The starting design is an 86-residue minibinder set against 1-acyl-sn-glycerol-3-phosphate acyltransferase from an Actinomycetota bacterium.

Target: MADKPKPGIGRVALQSGAVVVPVAIYGSQKVRNWKKLQAPKVRVSFGEPLRYEIVADPTREQQQAVADEIFAEIKALYAELEASAKS

Starting design: SSSSSNLYTAEVTSSEELFELLRKFMKAAAGDPKKAKVAEEFLEELEKDNGKGKTIAELIAEAAKKLGIAVVVSNDGEEELFFFDD

In silico complex, binder last:
Amino acid sequence: MADKPKPGIGRVALQSGAVVVPVAIYGSQKVRNWKKLQAPKVRVSFGEPLRYEIVADPTREQQQAVADEIFAEIKALYAELEASAKS
Amino acid sequence: SSSSSNLYTAEVTSSEELFELLRKFMKAAAGDPKKAKVAEEFLEELEKDNGKGKTIAELIAEAAKKLGIAVVVSNDGEEELFFFDD
Repeated sequence: MADKPKPGIGRVALQSGAVVVPVAIYGSQKVRNWKKLQAPKVRVSFGEPLRYEIVADPTREQQQAVADEIFAEIKALYAELEASAKS
Repeated sequence: SSSSSNLYTAEVTSSEELFELLRKFMKAAAGDPKKAKVAEEFLEELEKDNGKGKTIAELIAEAAKKLGIAVVVSNDGEEELFFFDD
């Protein structure tokens, strides 16, 4: 687990006000030819959309705090998805 | 204290299920009917080419771009960031 995510997603979320959707994918291993699929079992989980009030010039601390929150959500989604896949 | 953050989970075993998942994602995430229409037309083009050799993470990211939203993806434990260009 990385010590801290890079703050770039936090900057984007704060400067743009764009909705950020965390997504976890299990079992995909870079499947690219969907026409030739023969029973691959790719599991996908979408988290709740995250929205932040726009901040035109966010501090590094603001950017990092938002990035930390987003990454915490995606890690939780992945852990849930992985646990369900192994049961 | 809040309940699960999981909005939608699916298992994909075919191209048809892939594009159903992508459509559900776009419908749930769209806040603007014009962007939703553009994204739907985009998915129709991708479906004709069976995803154009893209991974599911890449397809989700491109759909999100059409909707004007950002996504952060954990793909088999590898974290990948897909968001707007500045």

The binder's first strand pairs, backbone to backbone, with target V42 to F46, and its second with target V19 to I25. Its helices lay hydrophobic side chains over these strands and target W34, while binder T55, E58 and D76 meet the target loop from G27 to R32.

All structures and binding effects here are computed estimates that experiments would have to confirm. Every variant carries substitutions in the binder and is compared with the baseline, the best design so far.

## Variant 1

Q: What is the predicted binding consequence of V12→I + V72→Q + F83→I?

A: None. Binder I12 adds contact with target W34, while Q72 gives up target I9 and F71, and the smaller I83 also leaves I9. Strand pairing survives at 12 and 72, which may explain the tolerance.

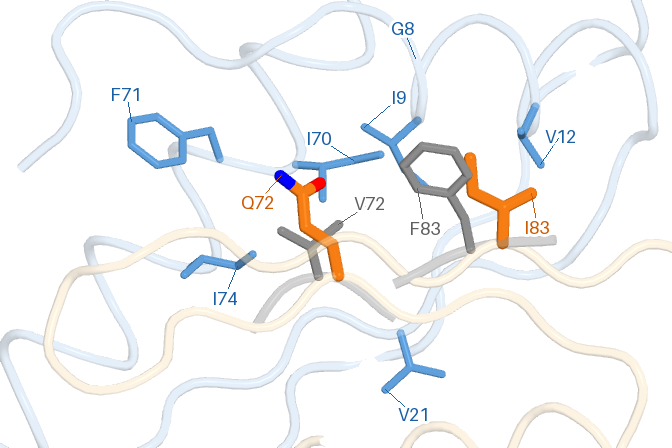
V72→Q and F83→I near target I9, V12, I70, F71 and I74, with old side chains gray, new ones orange and target residues blue. Throughout, dashed lines are the polar contacts of just the one model drawn; some don't hold up in repeat predictions, and the text doesn't count them.

## Variant 2

Q: Is A57→V + E58→D + I69→L predicted to be the better binder?

A: No, predicted comparable. Binder 57 still only grazes target I25, and 69 still rests on target V19. The shorter D58 loses the salt bridge to target R32, which therefore seems dispensable here.

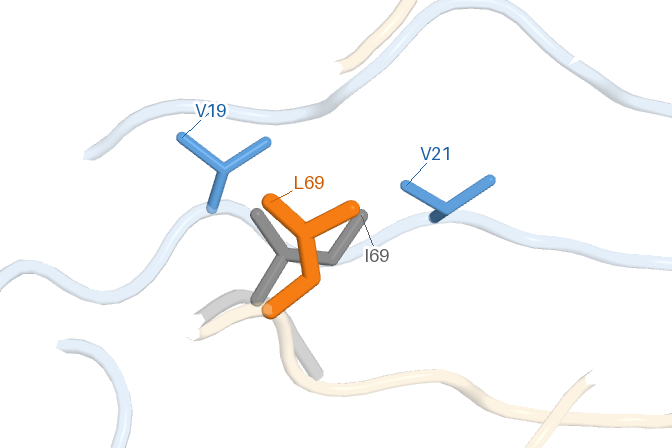
I69→L beside target V19 and V21.

## Variant 3

Q: How would you characterise the predicted effect of V12→Y + I60→L + S74→M?

A: Neutral: modelled binding is essentially unaltered. Binder Y12 settles against target V42 and V44, L60 keeps target V23 and F46, and M74 reaches target I74 and Y78. Binder S15 and L18 slip off target W34, perhaps cancelling the gains.

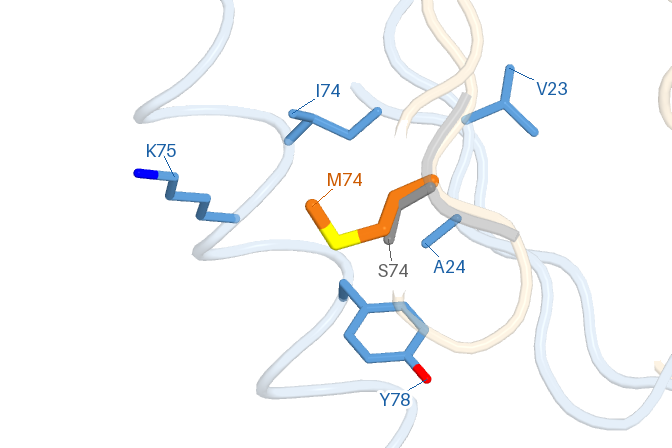
S74→M near target V23, I74 and Y78.

## Variant 4

Q: What change in binding is expected from F25→M + A70→L + L81→F?

A: None. Binder M25 covers target V21 and F46 as phenylalanine does. L70 extends to target V12, A13 and A18, and F81 adds target I9, but binder I60 loses target V23 and F46. The packing seems merely redistributed.

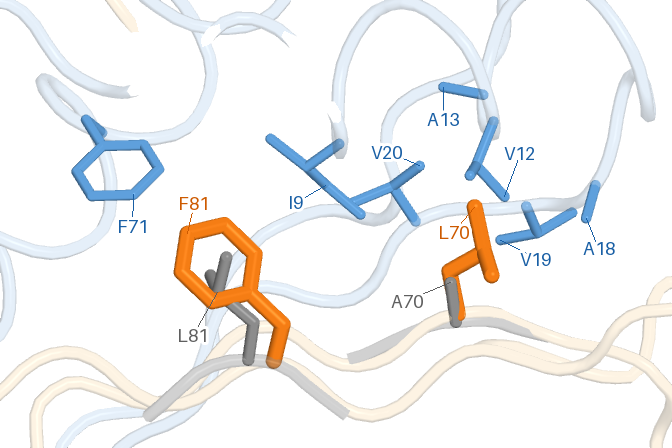
A70→L and L81→F among target I9, V12, A13, A18 and F71.

## Variant 5

Q: Is Y8→F + L21→V + D85→N predicted to bind better?

A: Yes, predicted better, and it becomes the baseline. Binder F8 stays on target F46 without its hydroxyl, the smaller V21 releases target V44, and N85 remains off the interface. Binder I56 picks up V44, and binder T13 and S15 gain backbone hydrogen bonds to target Q38 and W34. This resettling may help, though no single substitution can be credited.

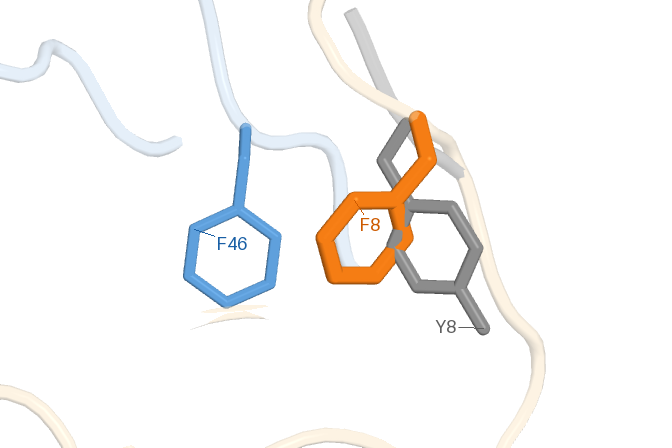
Y8→F beside target F46.

## Variant 6

Q: Characterise the computed effect of F8→Y + T55→S + I69→V on binding.

A: Unfavourable: predicted binding suffers. Binder Y8 and V69 keep their partners, but S55, lacking threonine's methyl, no longer rests on target K30 and R32. Binder G53 also loses its hydrogen bond to R32, suggesting a looser hold on this loop.

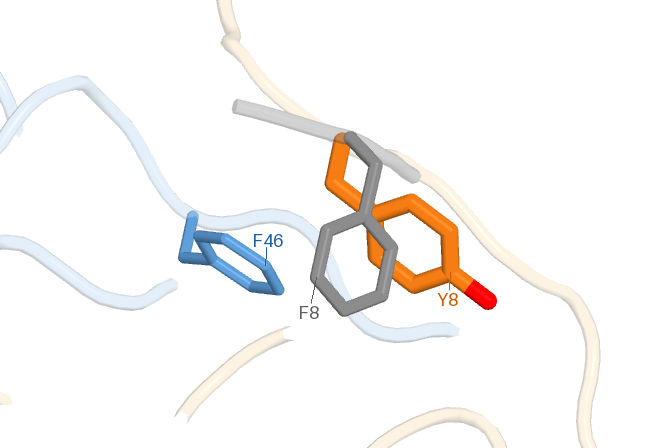
F8→Y beside target F46.

## Variant 7

Q: What does E58→V + D76→E + F83→Y do to predicted binding?

A: Decline. Binder D76 is hydrogen-bonded to target I25 and G27 through Q29, whereas the longer glutamate keeps only G27. V58 drops the salt bridge to target R32, and Y83 gains target I9 and V12. Since variant 2 tolerates losing that bridge, position 76 is the likelier cause.

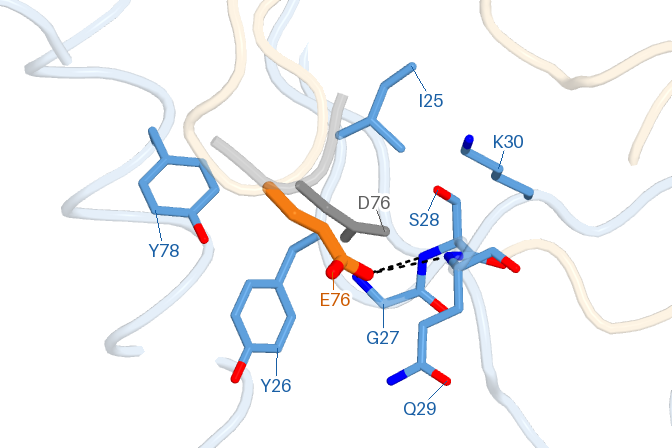
D76→E at target I25 through K30.

## Variant 8

Q: Is N6→E + K54→W + D76→N the better binder in prediction?

A: No, predicted comparable. Binder N76, shaped like aspartate, retains bonds to target I25, G27 and Q29, so fit may matter more than charge. W54 keeps its backbone bond to target W34. E6 trades a hydrogen bond with target S45 for contact with L77, near the like-charged E80.

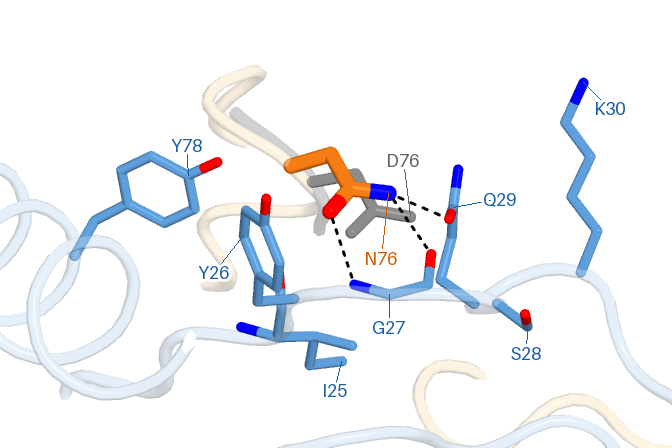
D76→N at target I25 through K30.

## Variant 9

Q: What effect is predicted for S4→Y + G53→D + T55→W?

A: Unfavourable: modelled binding suffers. Binder Y4 only brushes target P49, and W55 adds target Q29 to K30 and R32. D53 loses the backbone bond to R32, possibly because this loop needs glycine's flexibility. Binder S15 also loses its bond to target W34.

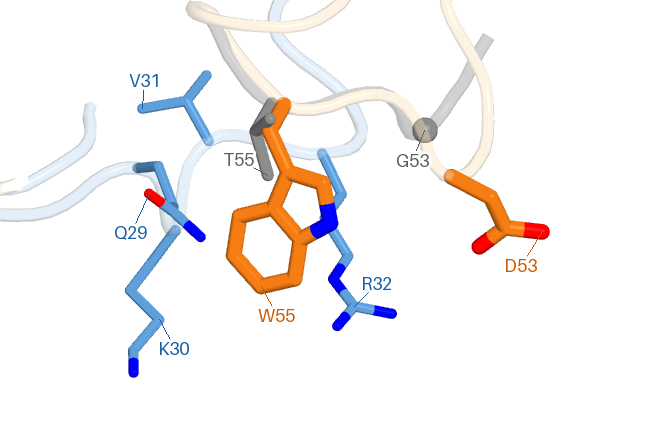
T55→W and G53→D against target Q29 through R32.

## Variant 10

Q: Name the expected binding consequence of G77→A + E79→F + F83→Y.

A: None. Binder A77 and Y83 make no lasting target contact, and F79 lies on target F71 as glutamate does. These positions appear peripheral.

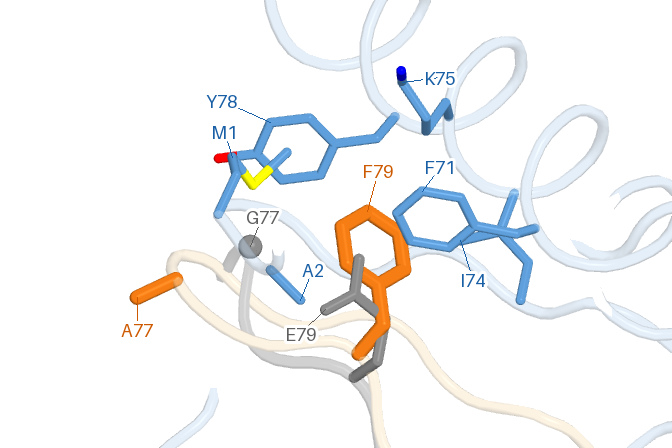
E79→F and G77→A near target F71, I74 and Y78.

## Variant 11

Q: Is E11→A + A70→E + E79→D predicted to improve on the baseline?

A: No, predicted worse. Binder A11 forfeits the salt bridges to target K41 and R43, and E70 puts a charge against the hydrophobic target V12 and V20. Either could be costly. D79 still touches target F71.

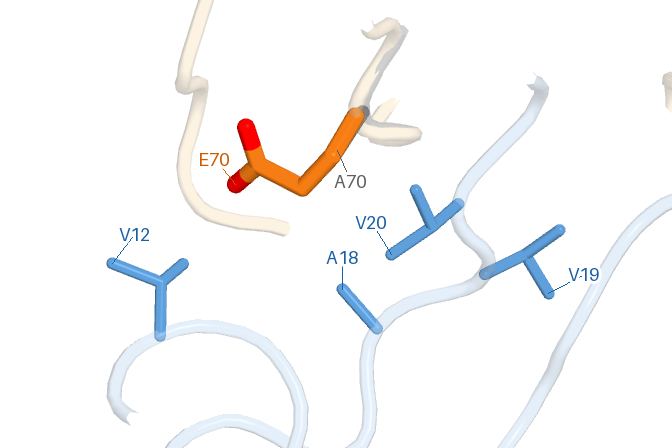
A70→E beside target V12 and V20.

## Variant 12

Q: Characterise the predicted effect of T55→S + I56→P + S74→V.

A: Strongly unfavourable: computed binding suffers greatly. Binder I56 fills a hydrophobic patch of target I25, W34, V42 and V44. Proline nearly vacates it and may distort the helix. S55 loses its contacts, and neighbouring backbone bonds to target R32 and W34 disappear. V74 gains target I74 and Y78, apparently too little to compensate.

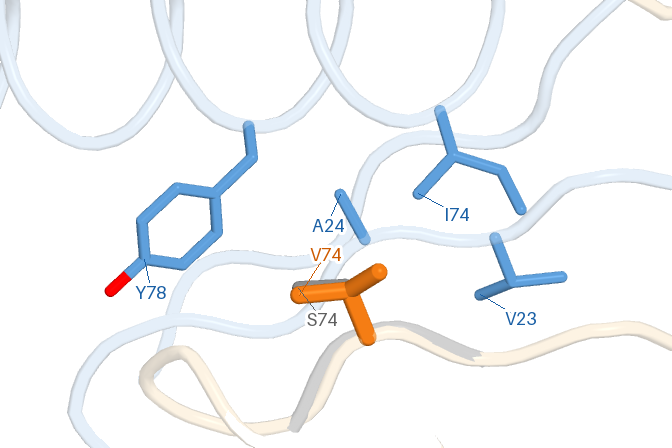
S74→V near target V23, I74 and Y78.

## Variant 13

Q: What is predicted for binding with V12→D + G53→Y + E58→D?

A: Decline, and a steep one. Binder D12 loses both packing on target W34 and pairing with target V42, plausibly because a charge suits this greasy site poorly. Y53 and D58 both release target R32. Variant 2 tolerates D58, so suspicion falls on the other two.

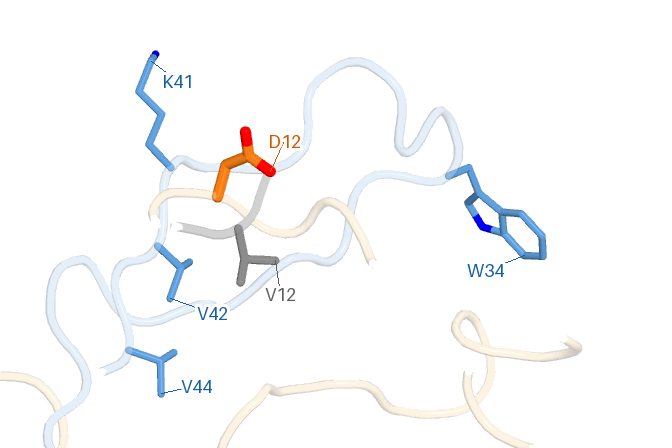
V12→D near target W34, K41, V42 and V44.

## Variant 14

Q: Is V72→Y + L81→N + F83→Y expected to be the better binder?

A: No, predicted comparable. Binder Y72 keeps valine's partners, target I9, I70, F71 and I74, along with the strand pairing. N81 leaves target I9 while Y83 arrives at I9 and V12, probably an even exchange.

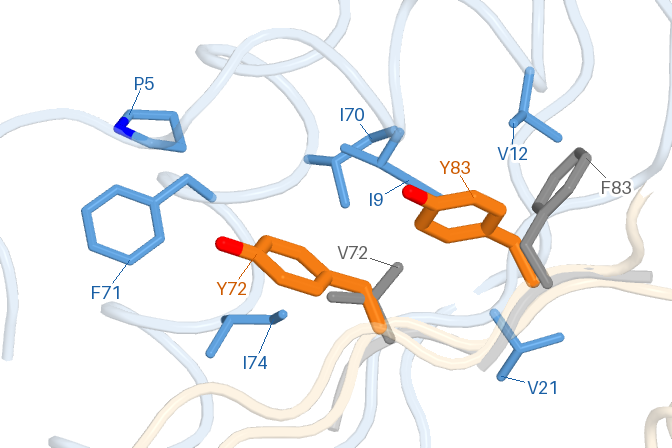
V72→Y and F83→Y among target I9, V12, I70, F71 and I74.

## Variant 15

Q: How would you characterise the modelled effect of E11→V + S14→F + S15→T?

A: Strongly unfavourable: predicted binding falls sharply. Binder V11 touches target K41 but cannot form salt bridges with it or R43. F14 merely skims target L37, and T15 stays on target W34. The lost charge pairing echoes variant 11, though it may not explain the whole drop.

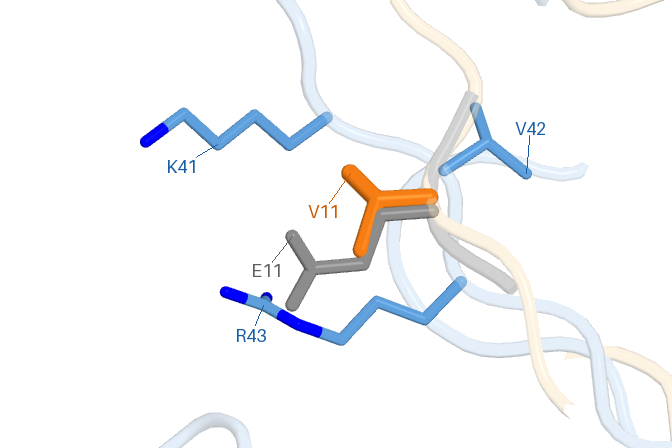
E11→V beside target K41, V42 and R43.

## Variant 16

Q: Give a verdict on the predicted binding consequence of L7→H + T55→W + D76→Y.

A: Decline, a large one. Binder Y76 loses all of aspartate's hydrogen bonds to target I25 and G27 through Q29, its ring probably too bulky for the turn. H7 gains a bond to target E80 but stops pairing with target F46. W55 keeps target K30 and R32.

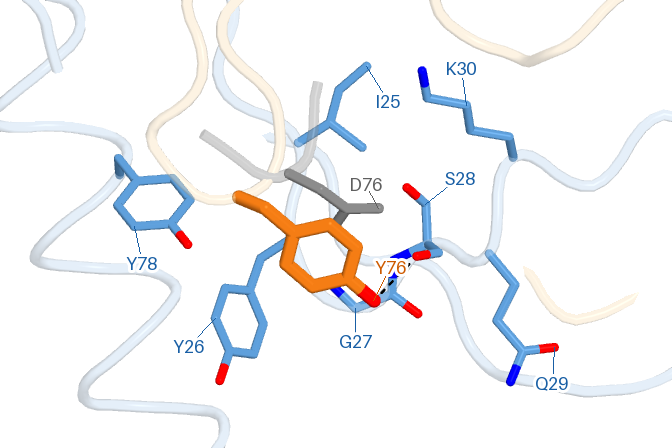
D76→Y at target I25 through K30.

## Variant 17

Q: Is G51→F + V72→S + N75→D predicted to be the better binder?

A: Yes, predicted better, and this is the new baseline. Binder F51 lays a ring on target W34, which glycine does not touch. D75 keeps the bond to target S28 and adds I25 and the oppositely charged K30, which binder E78 also engages. S72 gives up target I70, F71 and I74 but remains paired, while binder F82 gains target G8 and V12. The credit cannot be divided.

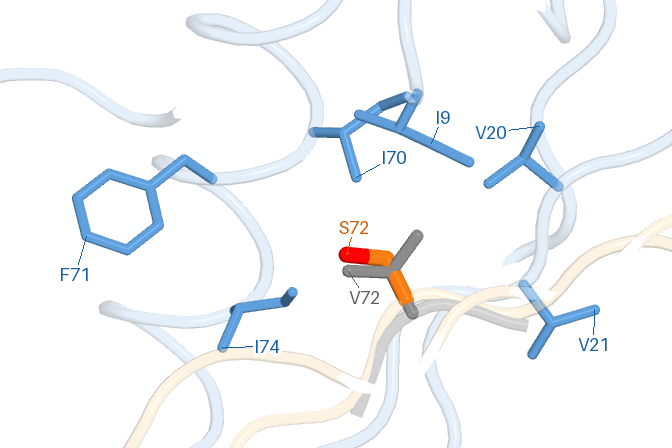
V72→S near target I9, V21, I70, F71 and I74.

## Variant 18

Q: Characterise the expected effect of S14→M + S72→F + D75→N on binding.

A: Unfavourable: predicted binding suffers, although binder M14 gains target K35 and L37, and F72 recovers target I70, F71 and I74. N75 loses target K30, and binder F82 leaves target G8 and I9. Those losses may outweigh the added packing.

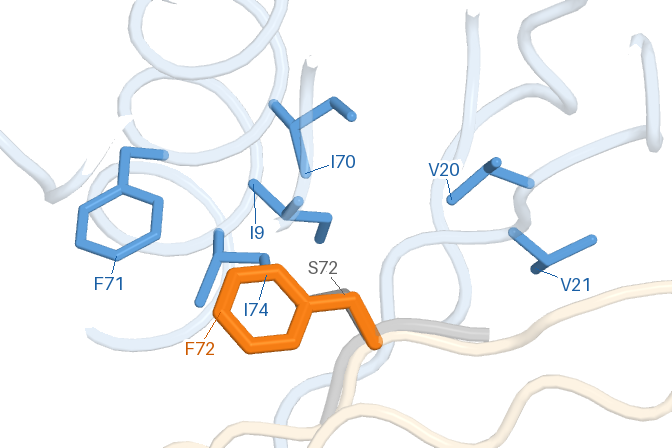
S72→F near target I9, V21, I70, F71 and I74.

## Variant 19

Q: How does predicted binding respond to V12→I + T55→S + S74→M?

A: Decline. Binder I12 adds target W34, and M74 adds target F71, I74 and Y78, but S55 again loses its seat on target K30 and R32. I12 and M74 each appear in a neutral variant, making S55 the likelier culprit.

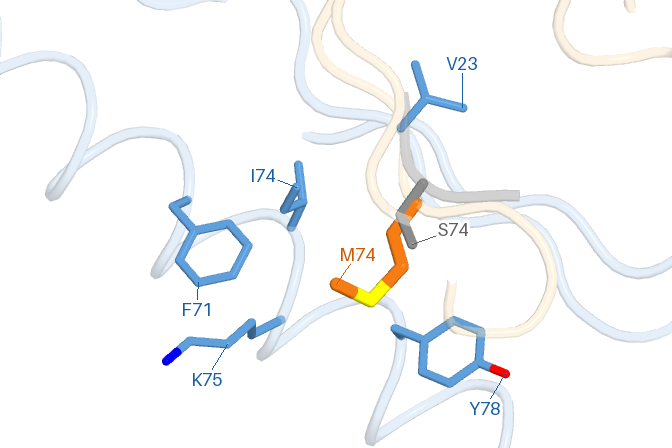
S74→M near target F71, I74 and Y78.

## What the target wants

The best design is variant 17, which carries Y8→F + L21→V + G51→F + V72→S + N75→D + D85→N and is predicted to bind far better than the start.

Final design: SSSSSNLFTAEVTSSEELFEVLRKFMKAAAGDPKKAKVAEEFLEELEKDNFKGKTIAELIAEAAKKLGIAVSVSDDGEEELFFFND

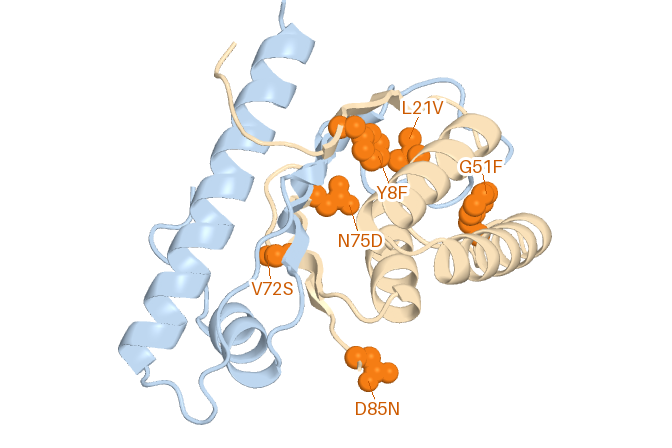
The final complex, with the target pale blue, the binder pale orange and side chains differing from the start as orange spheres.

The predictions favour intact backbone pairing along both target strands, with hydrophobic cover between them. Binder I56 sits centrally, F8, V21, F25 and I60 surround target F46, and L18 and F51 meet target W34. Binder 12 and 70 accept larger uncharged side chains, while variants with acids there fare worse.

At the polar edges, the models favour binder E11 facing target K41 and R43, glycine at binder 53 and threonine at 55 against the loop around target R32, and aspartate or asparagine at binder 76. Serine at 72 and aspartate at 75 belong to the best combination, though neither is tested alone.

The predictions argue against proline at binder 56 and longer side chains at 76. Extra packing on the target helix around I74 does not by itself signal a gain, and appears a poor trade for the strand and loop contacts.